The target was an HTH arsR-type domain-containing protein from Candidatus Micrarchaeota, or possibly one domain of it. Its sequence: MDSFSLFSALGDRTRFELVLALAKGEKCACELPAIVGRAQPTVSLQLKRLVEAGVLSSRKDGRKVLYRLSSVRVRAVLKAAGAIS

The binder was an antibody Fv, numbered here sequentially along each chain. Its starting sequences: VH: DVQLQESGPSLVKPSQTLSLTCSVTGDSITSYLSSWIRKFPGNRLEYMGYVNQFGSTGYNPSLKSRISITRDTSKNQYYLDLNSVTTEDTATYYCANGGFKYWGQGTLVTVSA VL: DIVLTQSPATLSVTPGNSVSLSCRASQSIEILLHWYQQKSHESPRLLIKYADERLSGIPSRFSGSGSGTDFTLSINSVETEDFGMYFCQQTYSEIPTFGGGTKLEIK

Predicted starting complex, target first:
């Protein structure tokens, strides 16, 4: 994942908020609408874009899809930007 | 243990602004999406709007820009302002967070002349 | 807006009997349907989230089922503390909506 793709992926309010919510730990796609205040179809689309950009990874757990930050590098960038502690 | 408590006037005159405060203890309001919900006479519940943990807001279109939800993270409080109220705004107002796991006790607000 | 239609509006039951409450959505909401109990003079209490996930501390006699547009809350062997209002809620849209409620009352 190159740096431009990383910053481009974070350049949307909804994607940025999703990433910040997931920095606190792995979460189901189903719980994210109630955390960020967006409709489920919107959240699902933005999660797909974040996975495609290499910012997030996903795994299935039964009927749910769980998402998490893909690497310590993504977390380090967020910390350096002051977006997380 | 998260606790929420609504406060504000119980009586408001038509055309005035209804202003309520939700005071939160047990965790920071930056940990949750913060909601306002009201229950009308006759047990109809209406979701009014939110301010999420990042400061973004969203409002029920039925309230037509009469609504504003704000917060003060230093006081661990969030607020509801509902402008130009009518008797149809008479309801019990709740604040809630934690994915609707935590609710305040509710405060009855009556709008009458 | 996504409309949730609850039926019946009122359900009279003798303690010990079992009941089912229906919630129908005007469009698919996947599993994003939640059930609340509200007793007189109390705040809503979340019972079931995501159609079938009971919250910690909720008695096992409560169960939920369904997906898409058709959802059911079941209460096996109703107890006297179970009487009150029951609401469904969807969180599929940005602005959640609630059903009109079912009143569970003693027969």
């Amino acid at each position: 994942m190159d740096s431009f793709s990383l910053f481009s992926a974070l350049g949307d309010r909804t994607r940025f908020e999703l990433v910040l919510a997931l920095a606190k730990g792995e979460k189901c796609a189903c719980e994210l609408p109630a955390i960020v205040g967006r409709a489920q179809p919107t959240v699902s689309l933005q999660l797909k874009r974040l996975v495609e950009a290499g910012v997030l990874s996903s795994r299935k757990d039964g009927r749910k899809v769980l998402y998490r930050l893909s690497s310590v590098r993504v977390r380090a960038v967020l910390k350096a930007a002051g977006a997380i502690s | 243990d998260v606790q929420l408590q609504e406060s504000g006037p119980s009586l408001v005159k038509p055309s005035q602004t209804l202003s309520l405060t939700c005071s939160v203890t047990g965790d920071s309001i930056t940990s949750y999406l913060s909601s306002w919900i009201r229950k009308f006479p006759g047990n109809r519940l209406e979701y009014m709007g939110y301010v999420n943990q990042f400061g973004s807001t969203g409002y029920n279109p039925s309230l037509k820009s009469r609504i504003s939800i704000t917060r003060d993270t230093s006081k661990n409080q969030y607020y509801l302002d509902l402008n130009s109220v009518t008797t149809e705004d008479t309801a019990t107002y709740y604040c809630a967070n934690g994915g609707f796991k935590y609710w305040g006790q509710g405060t009855l607000v009556t709008v009458s002349a | 807006d996504i409309v949730l239609t609850q039926s019946p509006a009122t359900l009279s039951v003798t303690p010990g009997n079992s009941v089912s409450l229906s919630c129908r959505a005007s469009q698919s909401i996947e599993i994003l349907l939640h059930w609340y109990q509200q007793k007189s003079h109390e705040s809503p209490r979340l019972l079931i989230k995501y159609a079938d996930e009971r919250l910690s501390g909720i008695p096992s006699r409560f169960s939920g089922s369904g997906s898409g547009t058709d959802f059911t809350l079941s209460i096996n062997s109703v107890e006297t503390e179970d009487f009150g209002m029951y609401f469904c809620q969807q969180t599929y849209s940005e602005i959640p909506t609630f059903g009109g409620g079912t009143k569970l009352e003693i027969k």

The site was a largely helical patch running from target E17 to P41, together with R63 and K64. At the start, the heavy chain covered target E17 to K24 and A34 to G37, while the light chain met C30, E31, R38 to P41, R63 and K64. All structures and binding effects described here were computed, and none was tested by experiment.

## Trial 1: light I31P/Y92S

Light I31P/Y92S was predicted to be very damaging, and the starting design remained the running best. In CDR-L3, Y92 had rested against target Q40 and P41 and made a backbone hydrogen bond with Q40, while I31 in CDR-L1 only grazed target R63. The mutant could not be placed reliably on the target. Either the lost aromatic ring or a proline-distorted loop could have been responsible.

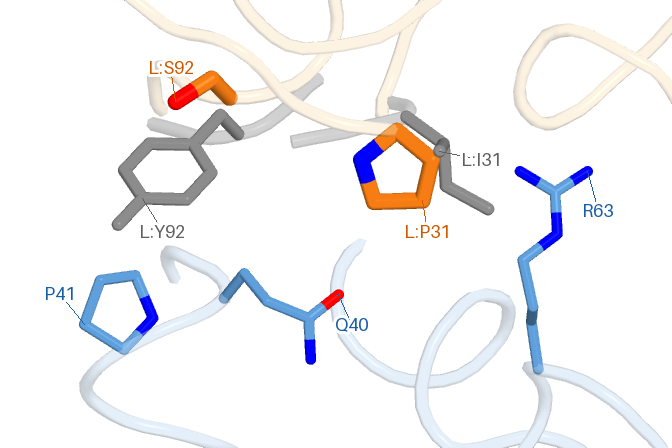
Light I31P/Y92S near target Q40, P41 and R63, with old side chains in gray, new ones in orange and target residues in blue. Here and below, any dashes link polar atoms that lie close in one sampled model; the text goes by what most predictions agree on, which may be fewer bonds.

## Trial 2: heavy S31T

Heavy S31T was predicted to be harmless but no help, and was not kept. Serine and threonine at this CDR-H1 position both just brushed target K24, so the extra methyl group apparently found little to do.

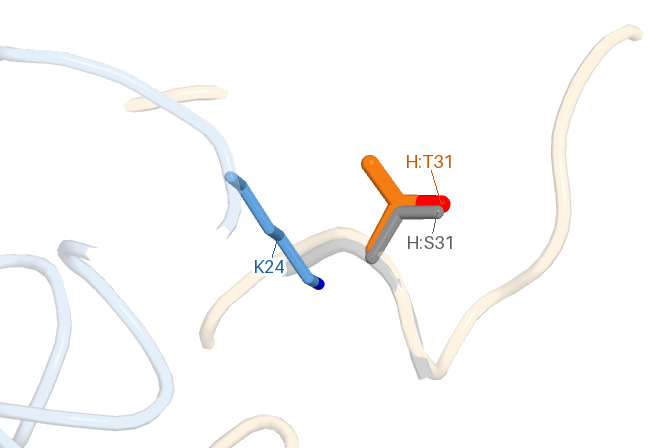
Heavy S31T beside target K24.

## Trial 3: light E94R

With light E94R the modelled interface improved, giving a new running best. This CDR-L3 residue lay against target R38 both before and after. The contacts did not explain the gain, and charge alone would have favored glutamate beside an arginine.

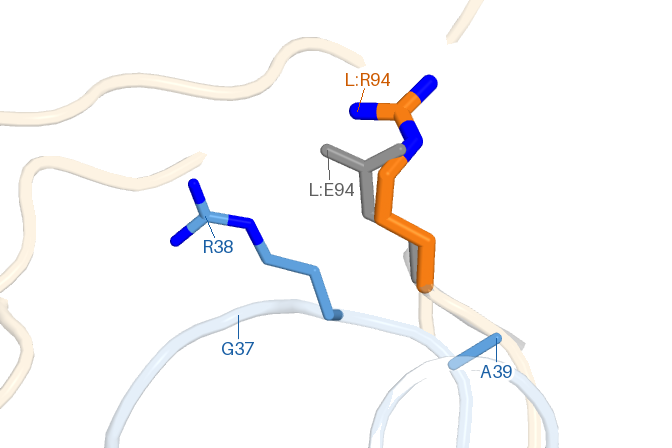
Light E94R beside target G37, R38 and A39.

## Trial 4: light L32N

Light L32N was expected to make a stronger binder and was carried forward. The CDR-L1 leucine had made nonpolar contact with target C30 and Q40. Asparagine instead hydrogen-bonded to Q40, while neighboring light I31 settled against C30. The amide probably suited the polar glutamine better, at little cost because C30 stayed covered.

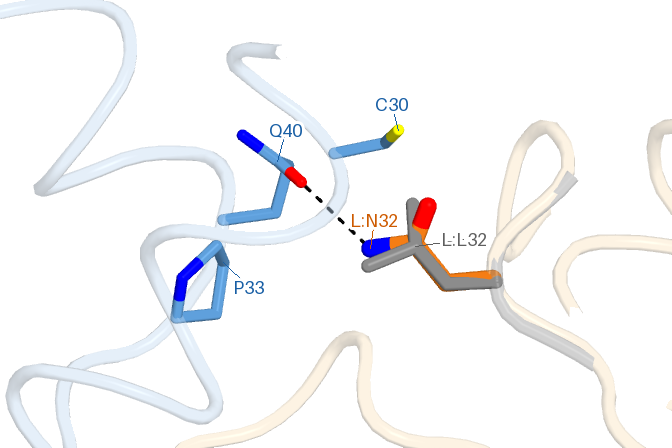
Light L32N among target C30, P33 and Q40.

## Trial 5: light R94E

The reversal light R94E left predicted binding about the same, so arginine stayed. Where R94 had leaned on target R38, glutamate only skimmed G37, R38 and A39. With light N32 present, the earlier advantage of arginine was no longer evident.

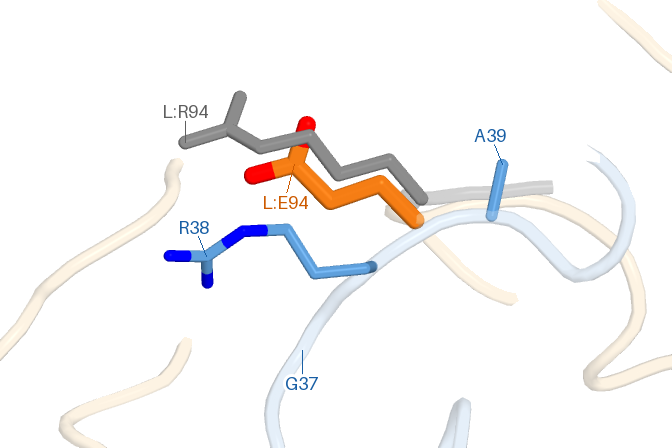
Light R94E next to target G37, R38 and A39.

## Trial 6: light E53T

Light E53T was predicted to be tolerated, without a gain, and was set aside. The CDR-L2 glutamate had formed a salt bridge with target K64, which threonine scarcely reached. Exposed salt bridges often contribute little because water competes for both charges, and that may have applied here.

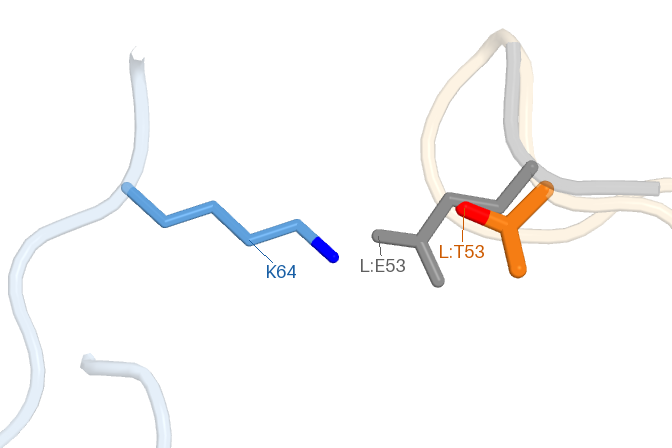
Light E53T beside target K64.

## Trial 7: heavy S31N and light S93R

Heavy S31N with light S93R was predicted to bind far worse, and both were dropped. Heavy N31 turned a faint contact with target K24 into a hydrogen bond, and light position 93 in CDR-L3 stayed marginally in touch with target A39. These contacts did not account for the decline, and neither mutation was tried alone.

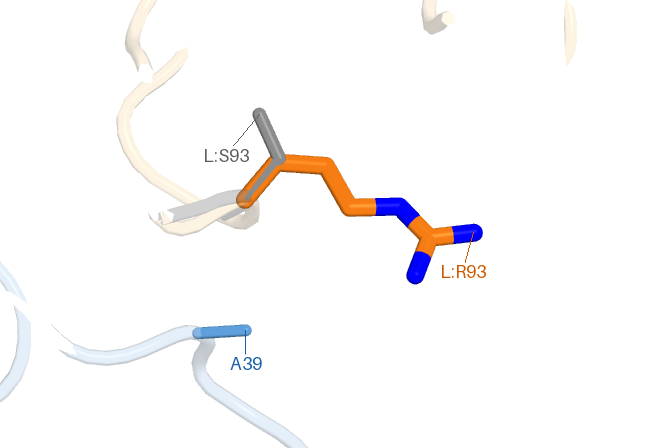
Light S93R near target A39.

## Trial 8: heavy N52S/Q53P

Heavy N52S/Q53P was predicted to be advantageous and became the running best. In CDR-H2, N52 had hydrogen-bonded to target E17 and the V36 backbone, whereas serine only brushed I35. Q53, by then just loosely near target A21, K24 and I35, gave way to a proline resting on I35.

The effects spread to CDR-H1. Heavy Y32 closed onto target I35, the heavy T30 backbone hydrogen-bonded to K24, and heavy L33 made a backbone-to-backbone bond with A34. Meanwhile, heavy S56 lost its bond to target E17, and light R94 eased away from R38. A closer fit around the hydrophobic I35 seemed to outweigh the lost polar contacts, though the credit belonged to the pair of mutations.

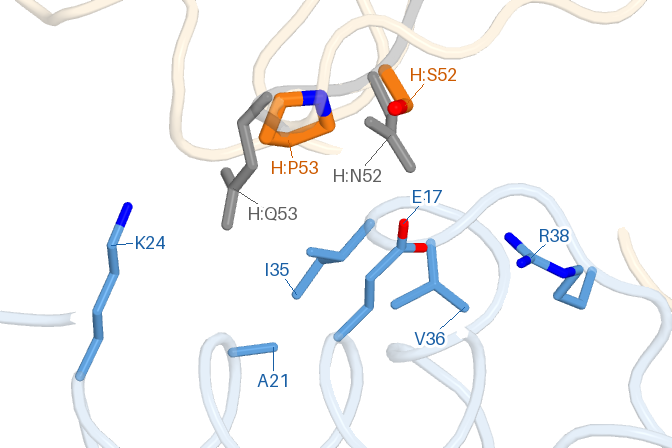
Heavy N52S/Q53P with target E17, A21, K24, I35, V36 and R38.

## Trial 9: heavy S31R and light S93D

Combining heavy S31R with light S93D was predicted to be neutral, and the running best stood. Like the serines they replaced, heavy R31 hardly met target K24 and I35, and light D93 hardly met A39. Light I31 lost contact with target C30 at no evident cost.

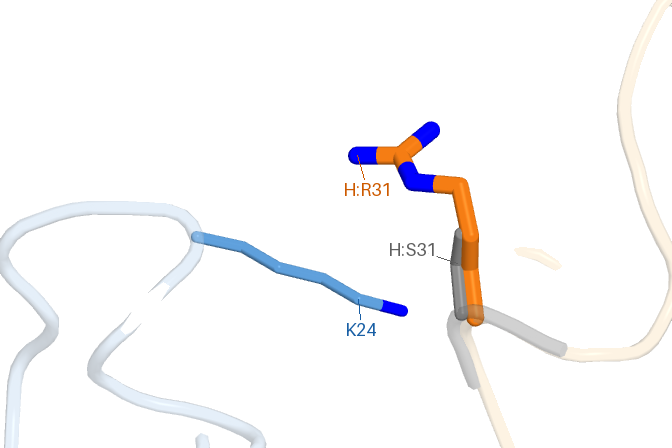
Heavy S31R beside target K24.

## Trial 10: heavy Y50F and light S93D

The modelled interface held steady with heavy Y50F and light S93D, and neither was adopted. Phenylalanine in CDR-H2 kept the ring against target G37 but lacked the hydroxyl that had bonded to its backbone. Light R94 picked up a hydrogen bond to that backbone, perhaps compensating. Light position 93 again only grazed target A39.

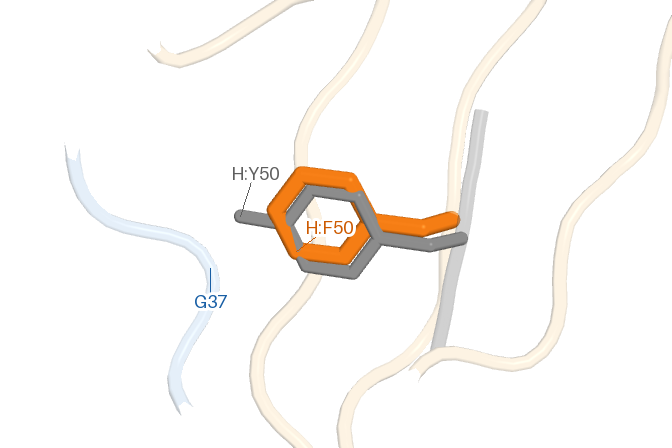
Heavy Y50F against target G37.

## Trial 11: heavy S31G

Heavy S31G was expected to bind about as well as the running best, which was retained. Glycine lay as loosely by target K24 and I35 as serine had, suggesting that this side chain supplied little.

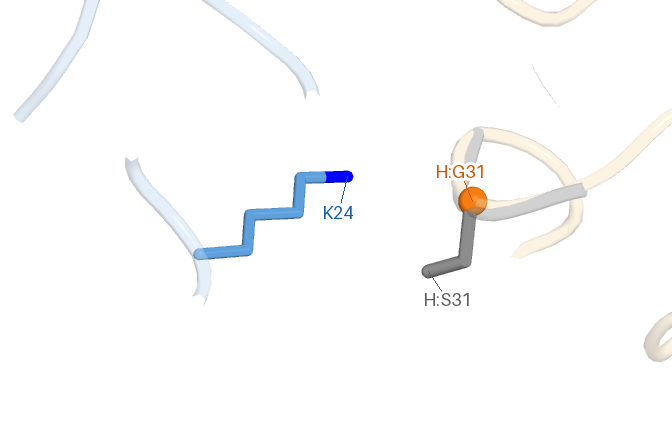
Heavy S31G near target K24.

## Trial 12: heavy S52H

The modelled interface deteriorated sharply with heavy S52H, which was discarded. Serine had only brushed target I35, while histidine pressed on V36, and light R94 returned to R38. However, heavy T30, Y32 and L33 lost the contacts with target K24, I35 and A34 that had appeared in trial 8. The bulky ring probably propped CDR-H1 away from the target.

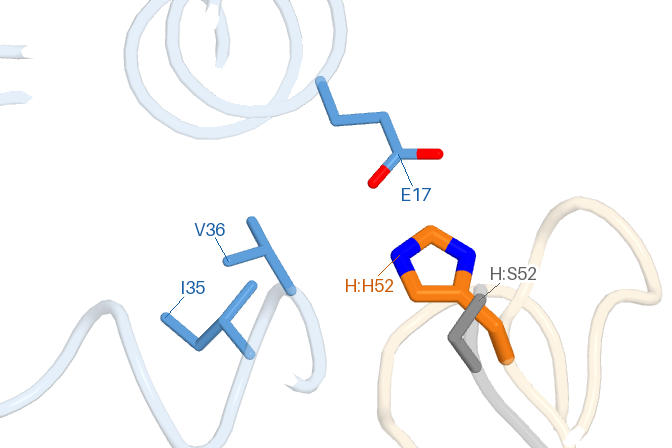
Heavy S52H with target E17, I35 and V36.

## Trial 13: heavy Y32F

Heavy Y32F was predicted to make little difference and was not carried forward. Both rings lay on target I35, implying that the hydroxyl was dispensable. Light I31 again slipped off target C30.

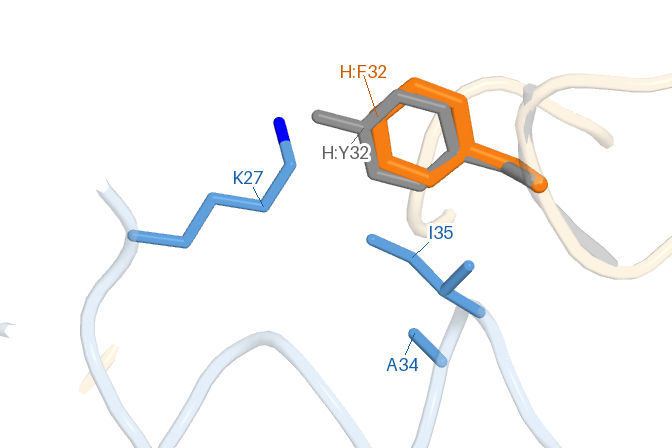
Heavy Y32F near target K27, A34 and I35.

## Trial 14: heavy L33I and light I31R

Heavy L33I with light I31R was predicted to be harmful, leaving the running best in place. Isoleucine kept leucine's backbone bond to target A34 and its contacts with A34 and I35, but no longer reached G37. Light I31 had lain against target C30 and K64, whereas arginine moved up against the like-charged R63.

The light G66 backbone also lost a hydrogen bond to target R63. New contacts from heavy Y32 to target A34 and from light Y50 to the C30 backbone did not make up the difference. Charge repulsion and poorer coverage of G37 were both plausible causes.

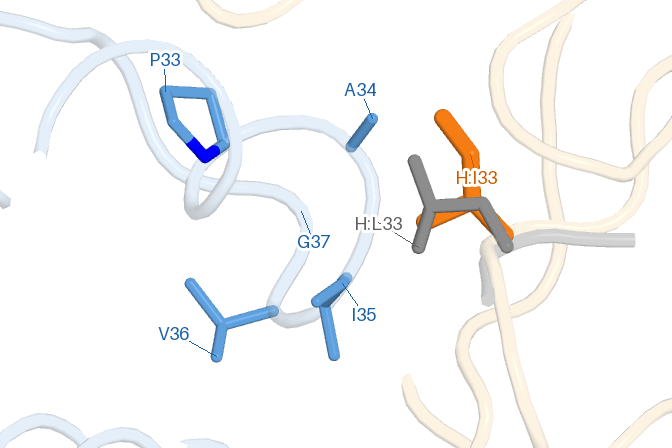
Heavy L33I beside target P33, A34, I35, V36 and G37.

## Trial 15: heavy S52D

Heavy S52D was expected to be a much weaker binder, so serine stayed. Serine had grazed target I35, and aspartate grazed I35, V36 and G37 without gaining a bond. Heavy L33 lost contact with target G37, as did light I31 with C30. A carboxylate was probably costly so close to nonpolar side chains and backbone carbonyls, and even its modest extra bulk may have fitted poorly beside heavy P53.

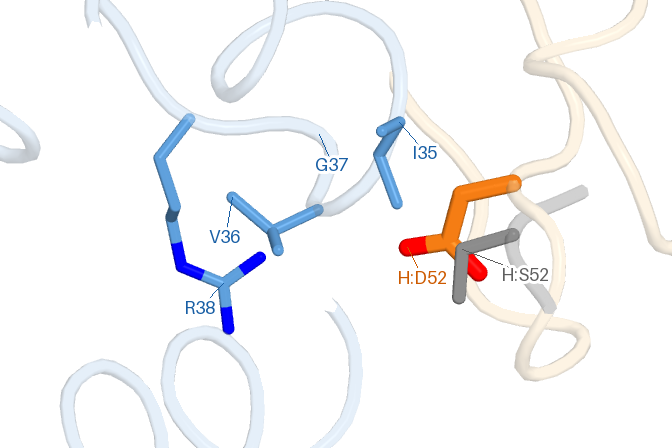
Heavy S52D next to target I35, V36, G37 and R38.

## Trial 16: heavy L33G

Predicted binding fell steeply with heavy L33G, and leucine was retained. It had covered target A34, I35 and G37 and bonded to A34 through its backbone. Glycine kept only a trace of contact with A34, and light I31 left target C30. Removing the side chain likely opened a gap and loosened CDR-H1.

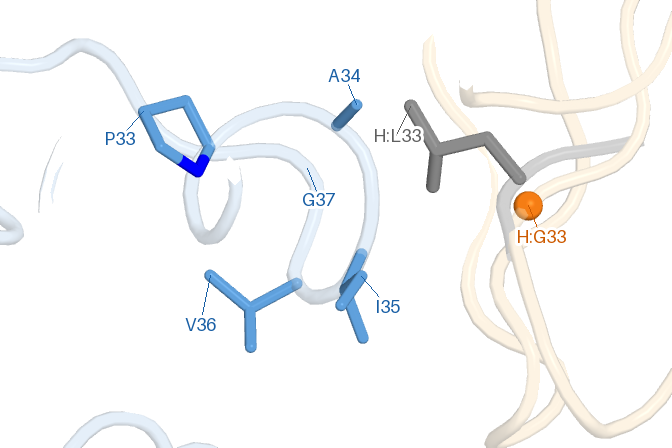
Heavy L33G facing target P33, A34, I35, V36 and G37.

## The final design and the target's preferences

The best design overall came from trial 8 and carried heavy N52S/Q53P and light L32N/E94R. It was predicted to bind far better than the start, with a confidently modelled interface. Its sequences: VH: DVQLQESGPSLVKPSQTLSLTCSVTGDSITSYLSSWIRKFPGNRLEYMGYVSPFGSTGYNPSLKSRISITRDTSKNQYYLDLNSVTTEDTATYYCANGGFKYWGQGTLVTVSA VL: DIVLTQSPATLSVTPGNSVSLSCRASQSIEINLHWYQQKSHESPRLLIKYADERLSGIPSRFSGSGSGTDFTLSINSVETEDFGMYFCQQTYSRIPTFGGGTKLEIK

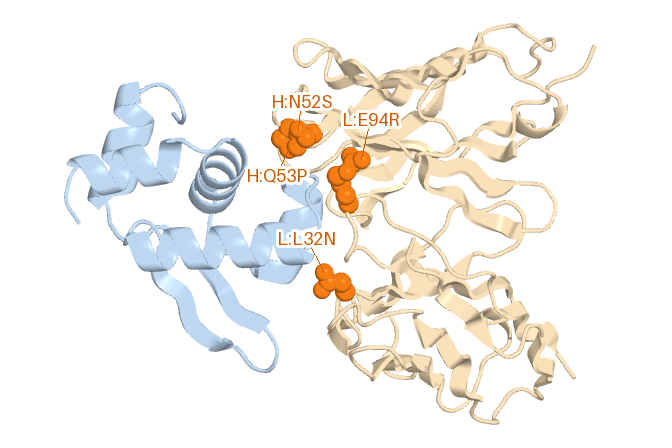
The whole final complex, with the target in pale blue, the binder in pale orange and side chains that differ from the start as orange spheres.

The predictions favored close, nonpolar coverage of target A34 to G37. This came from leucine at heavy 33, an aromatic ring at heavy 32 and 50, and the pairing of a small, neutral serine at heavy 52 with proline at 53. Heavy F54, never varied, covered target E17 and L20.

On the light chain, they favored an asparagine at 32 to hydrogen-bond with target Q40, alongside Y92 against Q40 and P41. Light Y50 on target C30 and E31 and the light D52 salt bridge to R63 were present but never probed. Heavy 31 and light 53, 93 and 94 appeared to allow some variety.

The clearest things to avoid were bulk or negative charge at heavy 52 and loss of the heavy 33 side chain. Light I31P/Y92S, heavy S31N with light S93R, and heavy L33I with light I31R were disfavored only as pairs. Overall, the predictions favored a snug fit around target I35 over extra polar contacts at the rim.